# A helical minibinder against ribosomal protein uS2

The binder covered a largely hydrophobic surface where several strands meet a helix, bordered by loops and a few charged side chains. That surface belongs to uS2, a protein of the small ribosomal subunit, here from Gammaproteobacteria.

Target sequence: MAELTRIASNNGKVLFVGTKRAASEAVQAAALDCQQYYVNHRWLGGMLTNWKTVRQSIKRLKDLEAQSQDGTFDKLTKKEALMRTREMEKLELSLGGIKDMGGLPDALFVIGADHEHIAVKEANNLGIPVFAIVDTNSTPAGVDFVIPGNDDATRAIQLYLTAAAAAVKEGRGNEAAVTEELAAAVEAE

The starting design was a 66-residue minibinder that faced it with two helices and their connecting loop.

Starting sequence: SMSPLRRRRLRRGISIYLGMIKRIKEFVEAGIDSEEYQKILDGMVEWVRENIPDPEPQRELERILQ

In silico complex, binder last:
């Protein structure tokens, strides 16, 4: 059982990054489809390299969410409840995609390496591999897995992300299927 | 000199990249935007052949392309 759990826990975390208008919705959808993580509103400097501070902001987001559900907002003035709601909404835009990540990702998948250069640089500083959509005529520094393509066309972006999410799901499904098969074999004995 | 964690992450990344090649090949075979995806597919295949020295990923690439 511990070995099977270790195999499952070694499945890597992927952070999908794309804040261009053409990419934002597709990035979120792809990450959720494969149960991974995303940043699709705005990359804040230090989101990876200052993870300690980011964890504190995630905690604040989760505290505000709990307050919104447990009746705390009903005990506040109308102005106070509105202010906390606005703070929660702002934090959700920035951190909602990483609030359950629990630690640094094992890879970045980036739509538009030039646009997201801060994210790429942070990943490079931390030794985190970078997949990026790259215009056919550029060779951006810091990209470990180059995907030649159009990072401005919404339909193309959706298809790259569909392929990436499918690859992640296949890798996770294969590990889960192996775990399930081993468990079934043990029970049949 | 590369850390064991980074080597493991890169091996996982190669596996994901090969999975994307497989999916994009399926899109081309289904006729979905096939000229655009053929160009992307060719670029990704070339990238693996030029940049991944390990024989196991190269063998997997050729199995996918059959």
């Amino acid at each position: 059982m511990a070995e099977l759990t270790r195999i499952a826990s070694n499945n890597g975390k992927v952070l999908f990054v794309g804040t261009k208008r053409a990419a934002s919705e597709a990035v979120q959808a792809a990450a959720l489809d494969c149960q991974q993580y995303y940043v699709n509103h705005r990359w804040l400097g230090g989101m990876l390299t200052n993870w300690k501070t980011v964890r504190q902001s995630i905690k604040r987001l989760k505290d505000l969410e709990a307050q919104s559900q447990d009746g705390t907002f009903d005990k506040l003035t109308k102005k106070e409840a509105l202010m906390r709601t606005r703070e929660m909404e702002k934090l959700e835009l920035s951190l909602g995609g990483i609030k359950d990540m629990g630690g640094l990702p094992d890879a970045l998948f980036v739509i538009g390496a030039d646009h997201e250069h801060i994210a790429v640089k942070e990943a490079n500083n931390l030794g985190i591999p970078v997949f990026a959509i790259v215009d056919t005529n550029s060779t951006p520094a810091g990209v470990d897995f180059v995907i030649p393509g159009n990072d401005d066309a919404t339909r193309a972006i959706q298809l790259y992300l569909t392929a990436a999410a499918a690859a992640v799901k296949e890798g996770r499904g294969n590990e889960a299927a192996v775990t399930e098969e081993l468990a079934a074999a043990v029970e049949a004995e | 000199s590369m850390s064991p964690l980074r080597r493991r992450r890169l091996r996982r990344g190669i596996s994901i990249y090969l999975g994307m090649i497989k999916r994009i090949k399926e899109f081309v075979e289904a006729g979905i935007d096939s000229e655009e995806y053929q160009k992307i597919l060719d670029g990704m295949v070339e990238w693996v052949r030029e940049n991944i020295p390990d024989p196991e990923p190269q063998r997997e690439l050729e199995r996918i392309l059959q």

All structures and binding changes here came from a model's predictions, not from measurements.

## The first helix and the target's acidic loops

Round 1 tried R9D+Y37V. The binder's Arg9 had formed a salt bridge with target Asp106 and rested against Pro129, while Tyr37, on the second helix, touched target Leu159. The variant was predicted to bind far less avidly than the starting design. It docked differently, with Asp9 only grazing target Val143, Asp144 and Val146, although Val37 still reached Leu159. Repulsion from Asp106 was a plausible cause, but the two swaps were not separated.

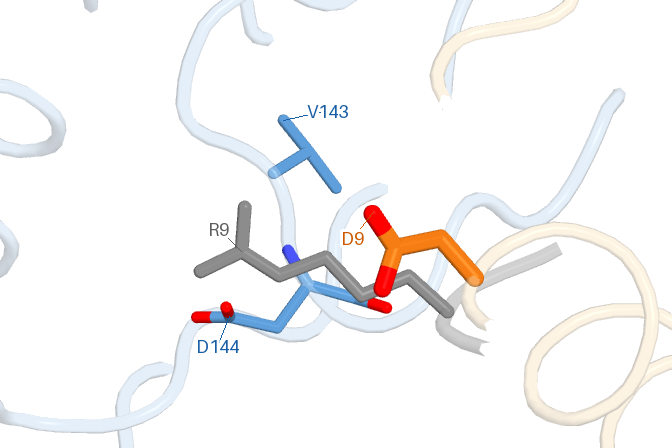
R9D near target Val143 and Asp144, with the old binder laid onto the new pose, the old side chain in gray, the new one in orange and target residues in blue. In every panel, a dashed line is a polar contact in that particular model; the description keeps to bonds found in a majority of the models.

Round 2 combined R6N+L10Y. The binder's Arg6 had paired with target Asp144 and hydrogen-bonded to the backbone of Gly127, and its Leu10 lay against target Pro129 and Phe145. Introducing the pair sharply lowered the predicted affinity. The model could not place the binder reliably, leaving no new contacts to read. Asparagine may have been too short and neutral, tyrosine too bulky, or both.

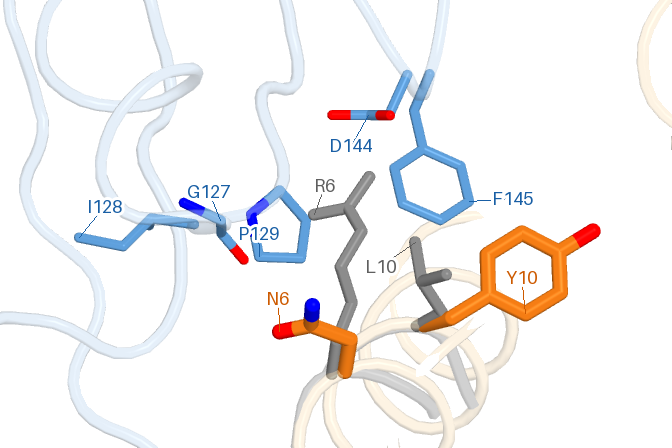
R6N+L10Y laid onto the earlier pose, with target Gly127, Pro129, Asp144 and Phe145.

Round 3 made the single swap L10W, enlarging the leucine that sat on target Pro129 and Phe145. In the model, this left the binder holding much less tightly. Again no dependable pose emerged, and the likeliest reading was that this spot had too little room for an indole ring.

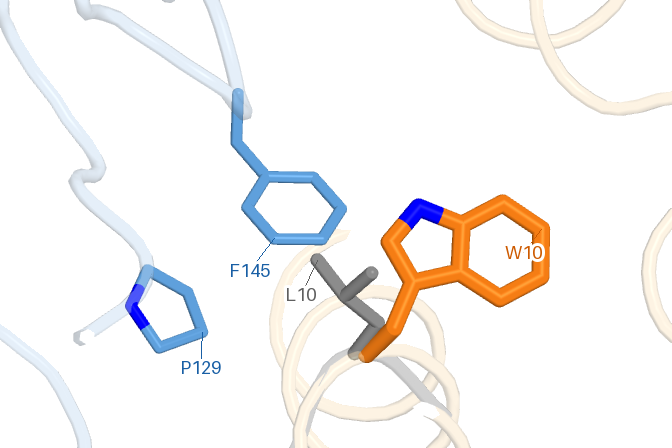
L10W laid onto the earlier pose, beside target Pro129 and Phe145.

## The central strands and their borders

Round 4 replaced two aromatics with Y17V+W47L. The binder's Tyr17 had covered target Phe131, Phe145 and Val146 and hydrogen-bonded to the Val146 backbone, while its Trp47 lay along target Asp144, Phe145 and Val146. With these swaps built in, the target was expected to find the binder a far looser partner. The pose shifted, Val17 kept only Phe131, and Leu47 merely brushed Val146. Valine has neither tyrosine's reach nor its hydroxyl, which probably mattered, though that swap was never made alone.

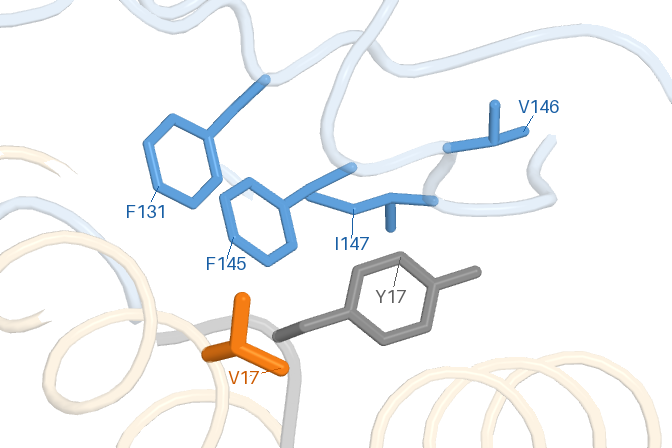
Y17V with target Phe131, Phe145, Val146 and Ile147.

Round 5 tested R9E, reversing the charge of the arginine that paired with target Asp106. According to the structural model, binding decreased steeply. The binder had no well-defined placement, as might follow from turning a salt bridge into two facing carboxylates.

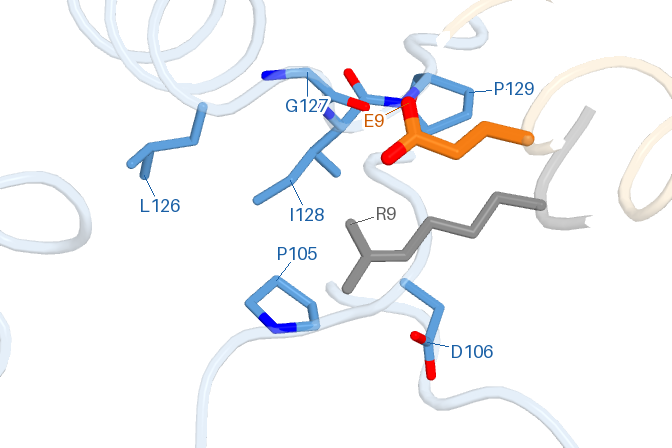
R9E laid onto the earlier pose, near target Pro105, Asp106 and Pro129.

Round 6 brought I24V+M44Q. The binder's Ile24 had touched Ala163 on the target helix, and its Met44 had met Ile147 on a target strand. This variant was expected to bind much less avidly than the best design so far. Val24 made no lasting contact, and Gln44 only skimmed target Ile147 and Pro148. Shortening one side chain and making the other polar presumably thinned the hydrophobic packing, with each swap's share unknown.

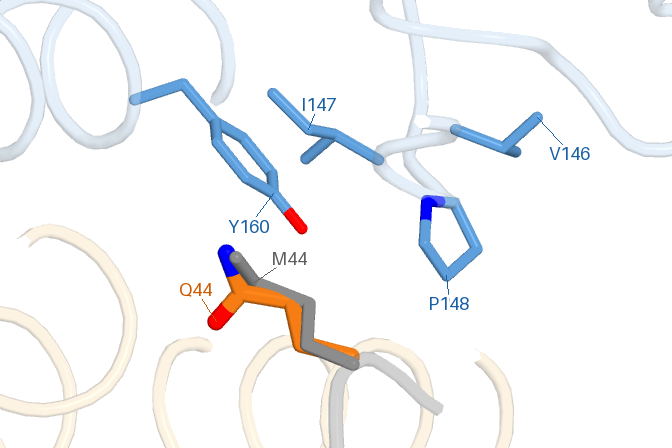
M44Q with target Val146, Ile147, Pro148 and Tyr160.

Round 7 tried R9M+G19E, removing the charge opposite target Asp106 and replacing a first-helix glycine that scarcely reached target Ala167. Introducing both greatly lowered the computed affinity, so the starting design remained the best so far. No trustworthy pose was found. Methionine cannot form a salt bridge, which could explain the loss, but the new glutamate may also have contributed.

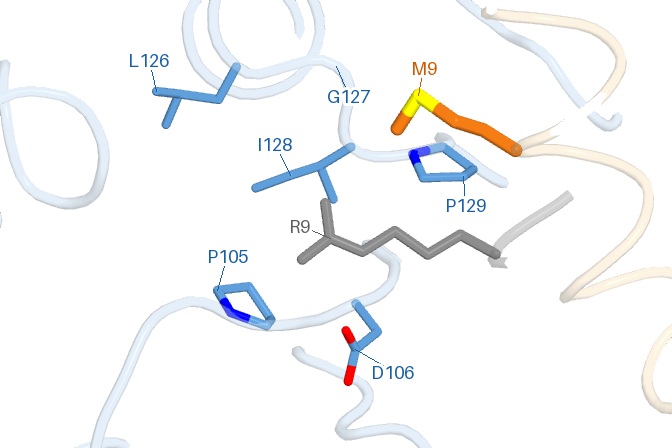
R9M laid onto the earlier pose, near target Pro105, Asp106 and Pro129.

## Around target Tyr160

Round 8 made I40S in the binder's second helix, where Ile40 had leaned on target Tyr160. The swap left the binder gripping more tightly in the prediction, and it was carried forward. Ser40 still touched Tyr160 but now hydrogen-bonded to it and to the backbone of target Pro148, while binder Asp33 settled against target Arg155. A small hydroxyl-bearing side chain apparently satisfied polar groups that isoleucine could not.

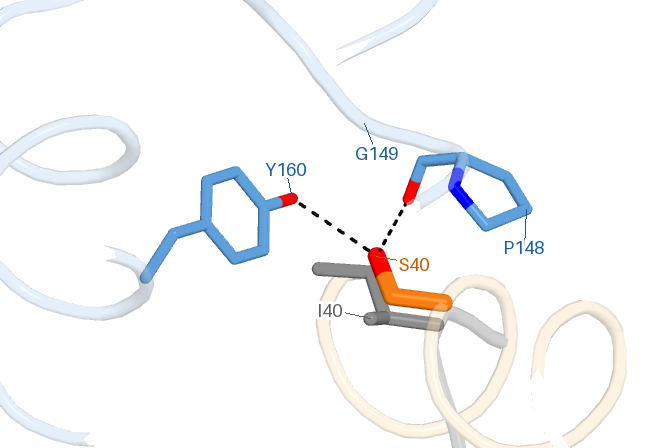
I40S with target Pro148, Gly149 and Tyr160.

Round 9 added I24L to the I40S design, reshaping the side chain that rested on target Ala163. With leucine there, the target was expected to find the binder an essentially unchanged partner, and the swap was not kept. Leu24 reached both Tyr160 and Ala163. Elsewhere, binder Ile16 gained contact with target Val168, and binder Leu10 lost one with Asp144. The site seemed to accept either isomer.

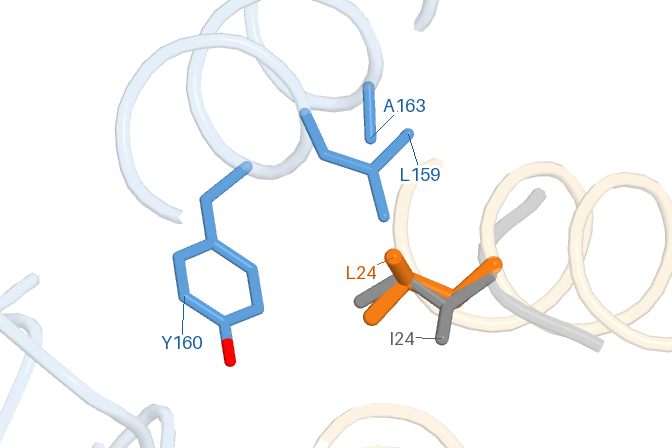
I24L with target Leu159, Tyr160 and Ala163.

## The patch around target Pro129

Round 10 paired R6M+G13L. The binder's Arg6 had held target Asp144 and the Gly127 backbone, whereas its Gly13 hardly touched target Phe131 and Phe145. According to the model, binding decreased relative to the I40S design. Met6 found no stable partner. Leu13 nestled against target Pro129, Phe131 and Phe145, but binder Arg9 and Leu10 both came off Pro129, and Arg9 lost a hydrogen bond to the backbone of target Pro105. The new packing apparently did not repay what was lost around it.

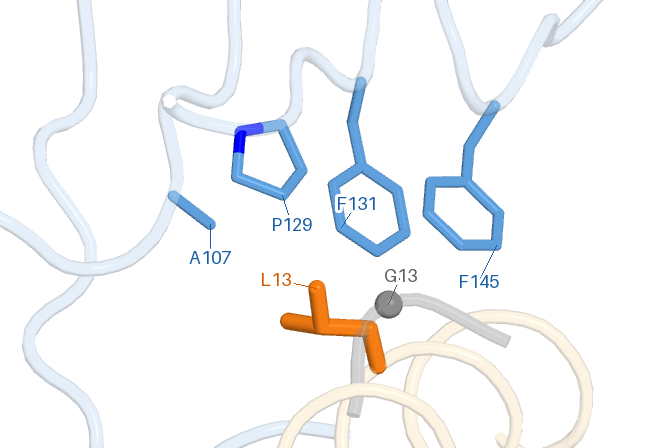
G13L with target Ala107, Pro129, Phe131 and Phe145.

Round 11 tried R9K. In the best design so far, Arg9 bridged to target Asp106, bonded to the Pro105 backbone and lay on Pro129. The lysine variant was predicted to bind less avidly. Lys9 still touched Asp106 and Pro129 but made neither the salt bridge nor the hydrogen bond. Positive charge alone seemed insufficient without arginine's longer reach and broad guanidinium group.

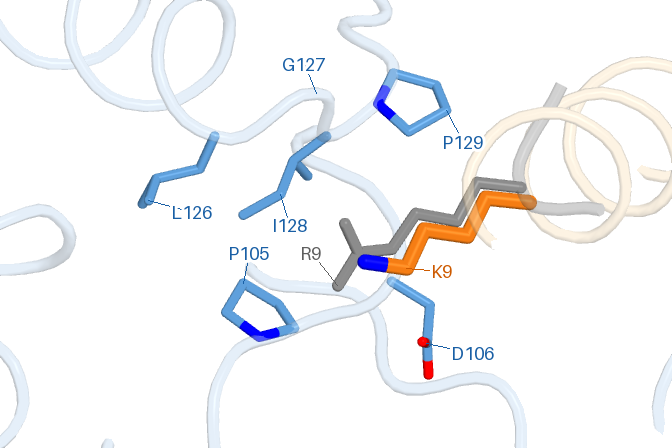
R9K with target Pro105, Asp106 and Pro129.

Round 12 made R6A, trimming the arginine that linked target Gly127 and Asp144. Introducing alanine lowered the predicted affinity by a wide margin. The model no longer settled on a pose, which suggested that those polar contacts helped to locate this end of the helix.

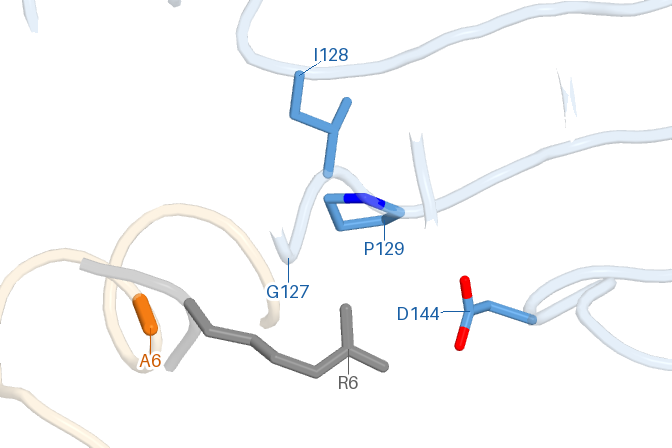
R6A laid onto the earlier pose, near target Gly127 and Asp144.

Round 13 put aromatics in place of two glycines with G13W+G43F. The binder's Gly13 had been in faint contact with target Phe131 and Phe145, and its Gly43 with target Pro148. As modelled, the pair left the binder attached less tightly than the best design so far. Trp13 spread across target Val14, Asp106, Ala107, Pro129 and both phenylalanines, and Phe43 met Val146 and Pro148. However, the pose shifted, so that binder Arg6 left Gly127 and Arg9 lost its bond to Pro105. The added bulk probably pushed the arginines off their backbone partners.

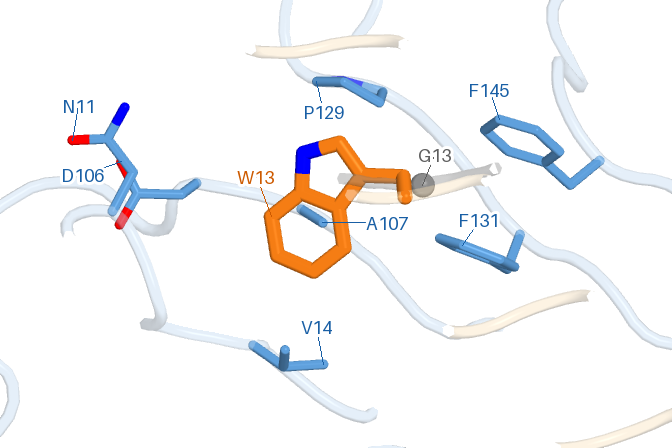
G13W with target Val14, Asp106, Pro129, Phe131 and Phe145.

Round 14 tried R6I, placing a branched hydrocarbon where arginine had engaged target Gly127 and Asp144. With this swap, the target was predicted to find the binder a much looser partner. No reliable placement emerged. As with alanine, the likely cause was the missing salt bridge and hydrogen bond, which hydrophobic bulk could not replace.

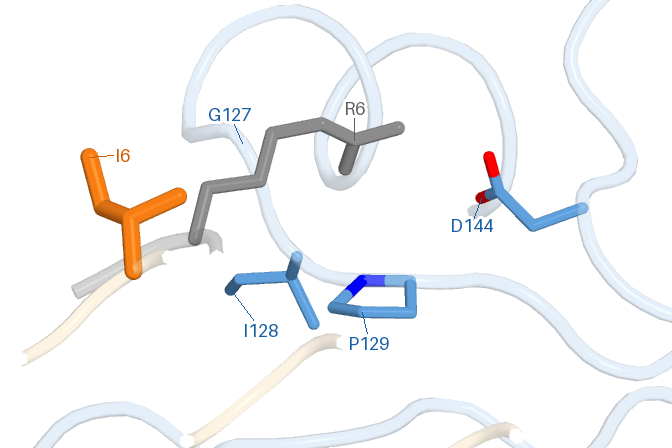
R6I laid onto the earlier pose, near target Gly127 and Asp144.

## The aromatics of the second helix

Round 15 made Y37M+W47N in the I40S design. The binder's Tyr37 had hydrogen-bonded to the backbone of target Arg155 and touched Ala156, Leu159 and Tyr160, while its Trp47 lay over target Asp144, Phe145 and Val146. According to the structural model, binding increased, and both swaps were kept. Met37 stayed on Leu159 and Tyr160, whereas Asn47 only grazed Val146. The binder's Ile32 and Asp33 gained contact with target Leu159, and its Glu36 bonded to the backbone of target Asn150. A flexible methionine may have let the neighboring loop sit closer, but neither swap could be credited alone, and the contacts showed no clear benefit from Asn47.

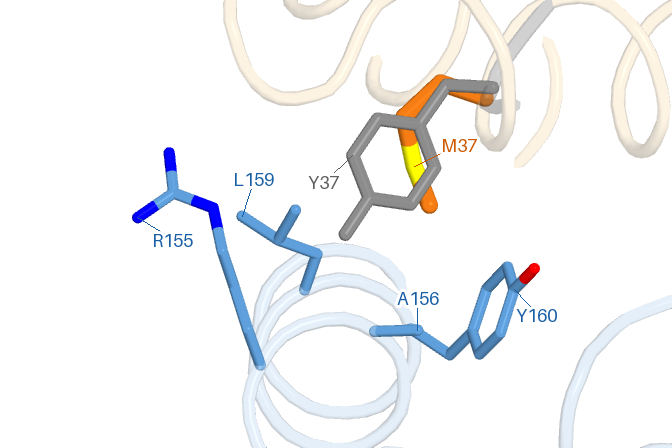
Y37M with target Arg155, Ala156, Leu159 and Tyr160.

## The whole interface

The best design overall carried Y37M+I40S+W47N and was predicted to bind far better than the start.

Final sequence: SMSPLRRRRLRRGISIYLGMIKRIKEFVEAGIDSEEMQKSLDGMVENVRENIPDPEPQRELERILQ

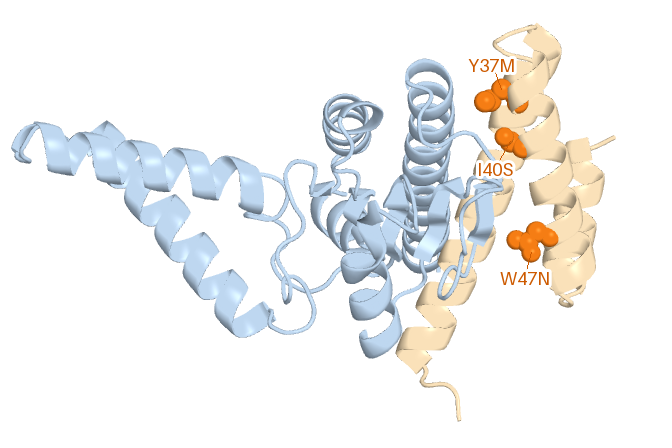
The final complex, with the target in pale blue, the binder in pale orange and the side chains that differ from the start as orange spheres.

The predictions favored arginine at binder positions 6 and 9, each combining a backbone hydrogen bond with a salt bridge, to target Asp144 and Asp106 respectively. In the middle, they favored Leu10 and Tyr17 against target Phe145, with binder Met44 on Ile147 and isoleucine or leucine at position 24 facing the target helix. The evidence for Tyr17 and Met44 came only from paired swaps, and binder Met20, lodged between the target's strands and helix, was never varied. Near target Tyr160, the preference was for a small hydrogen-bonding serine at binder position 40, and for methionine at 37 when accompanied by asparagine at 47.

The predictions argued against replacing either arginine, even with lysine at position 9, and against large aromatics at position 10. They also gave reason for caution about bulk at position 13, where variants with extra packing lost polar contacts nearby.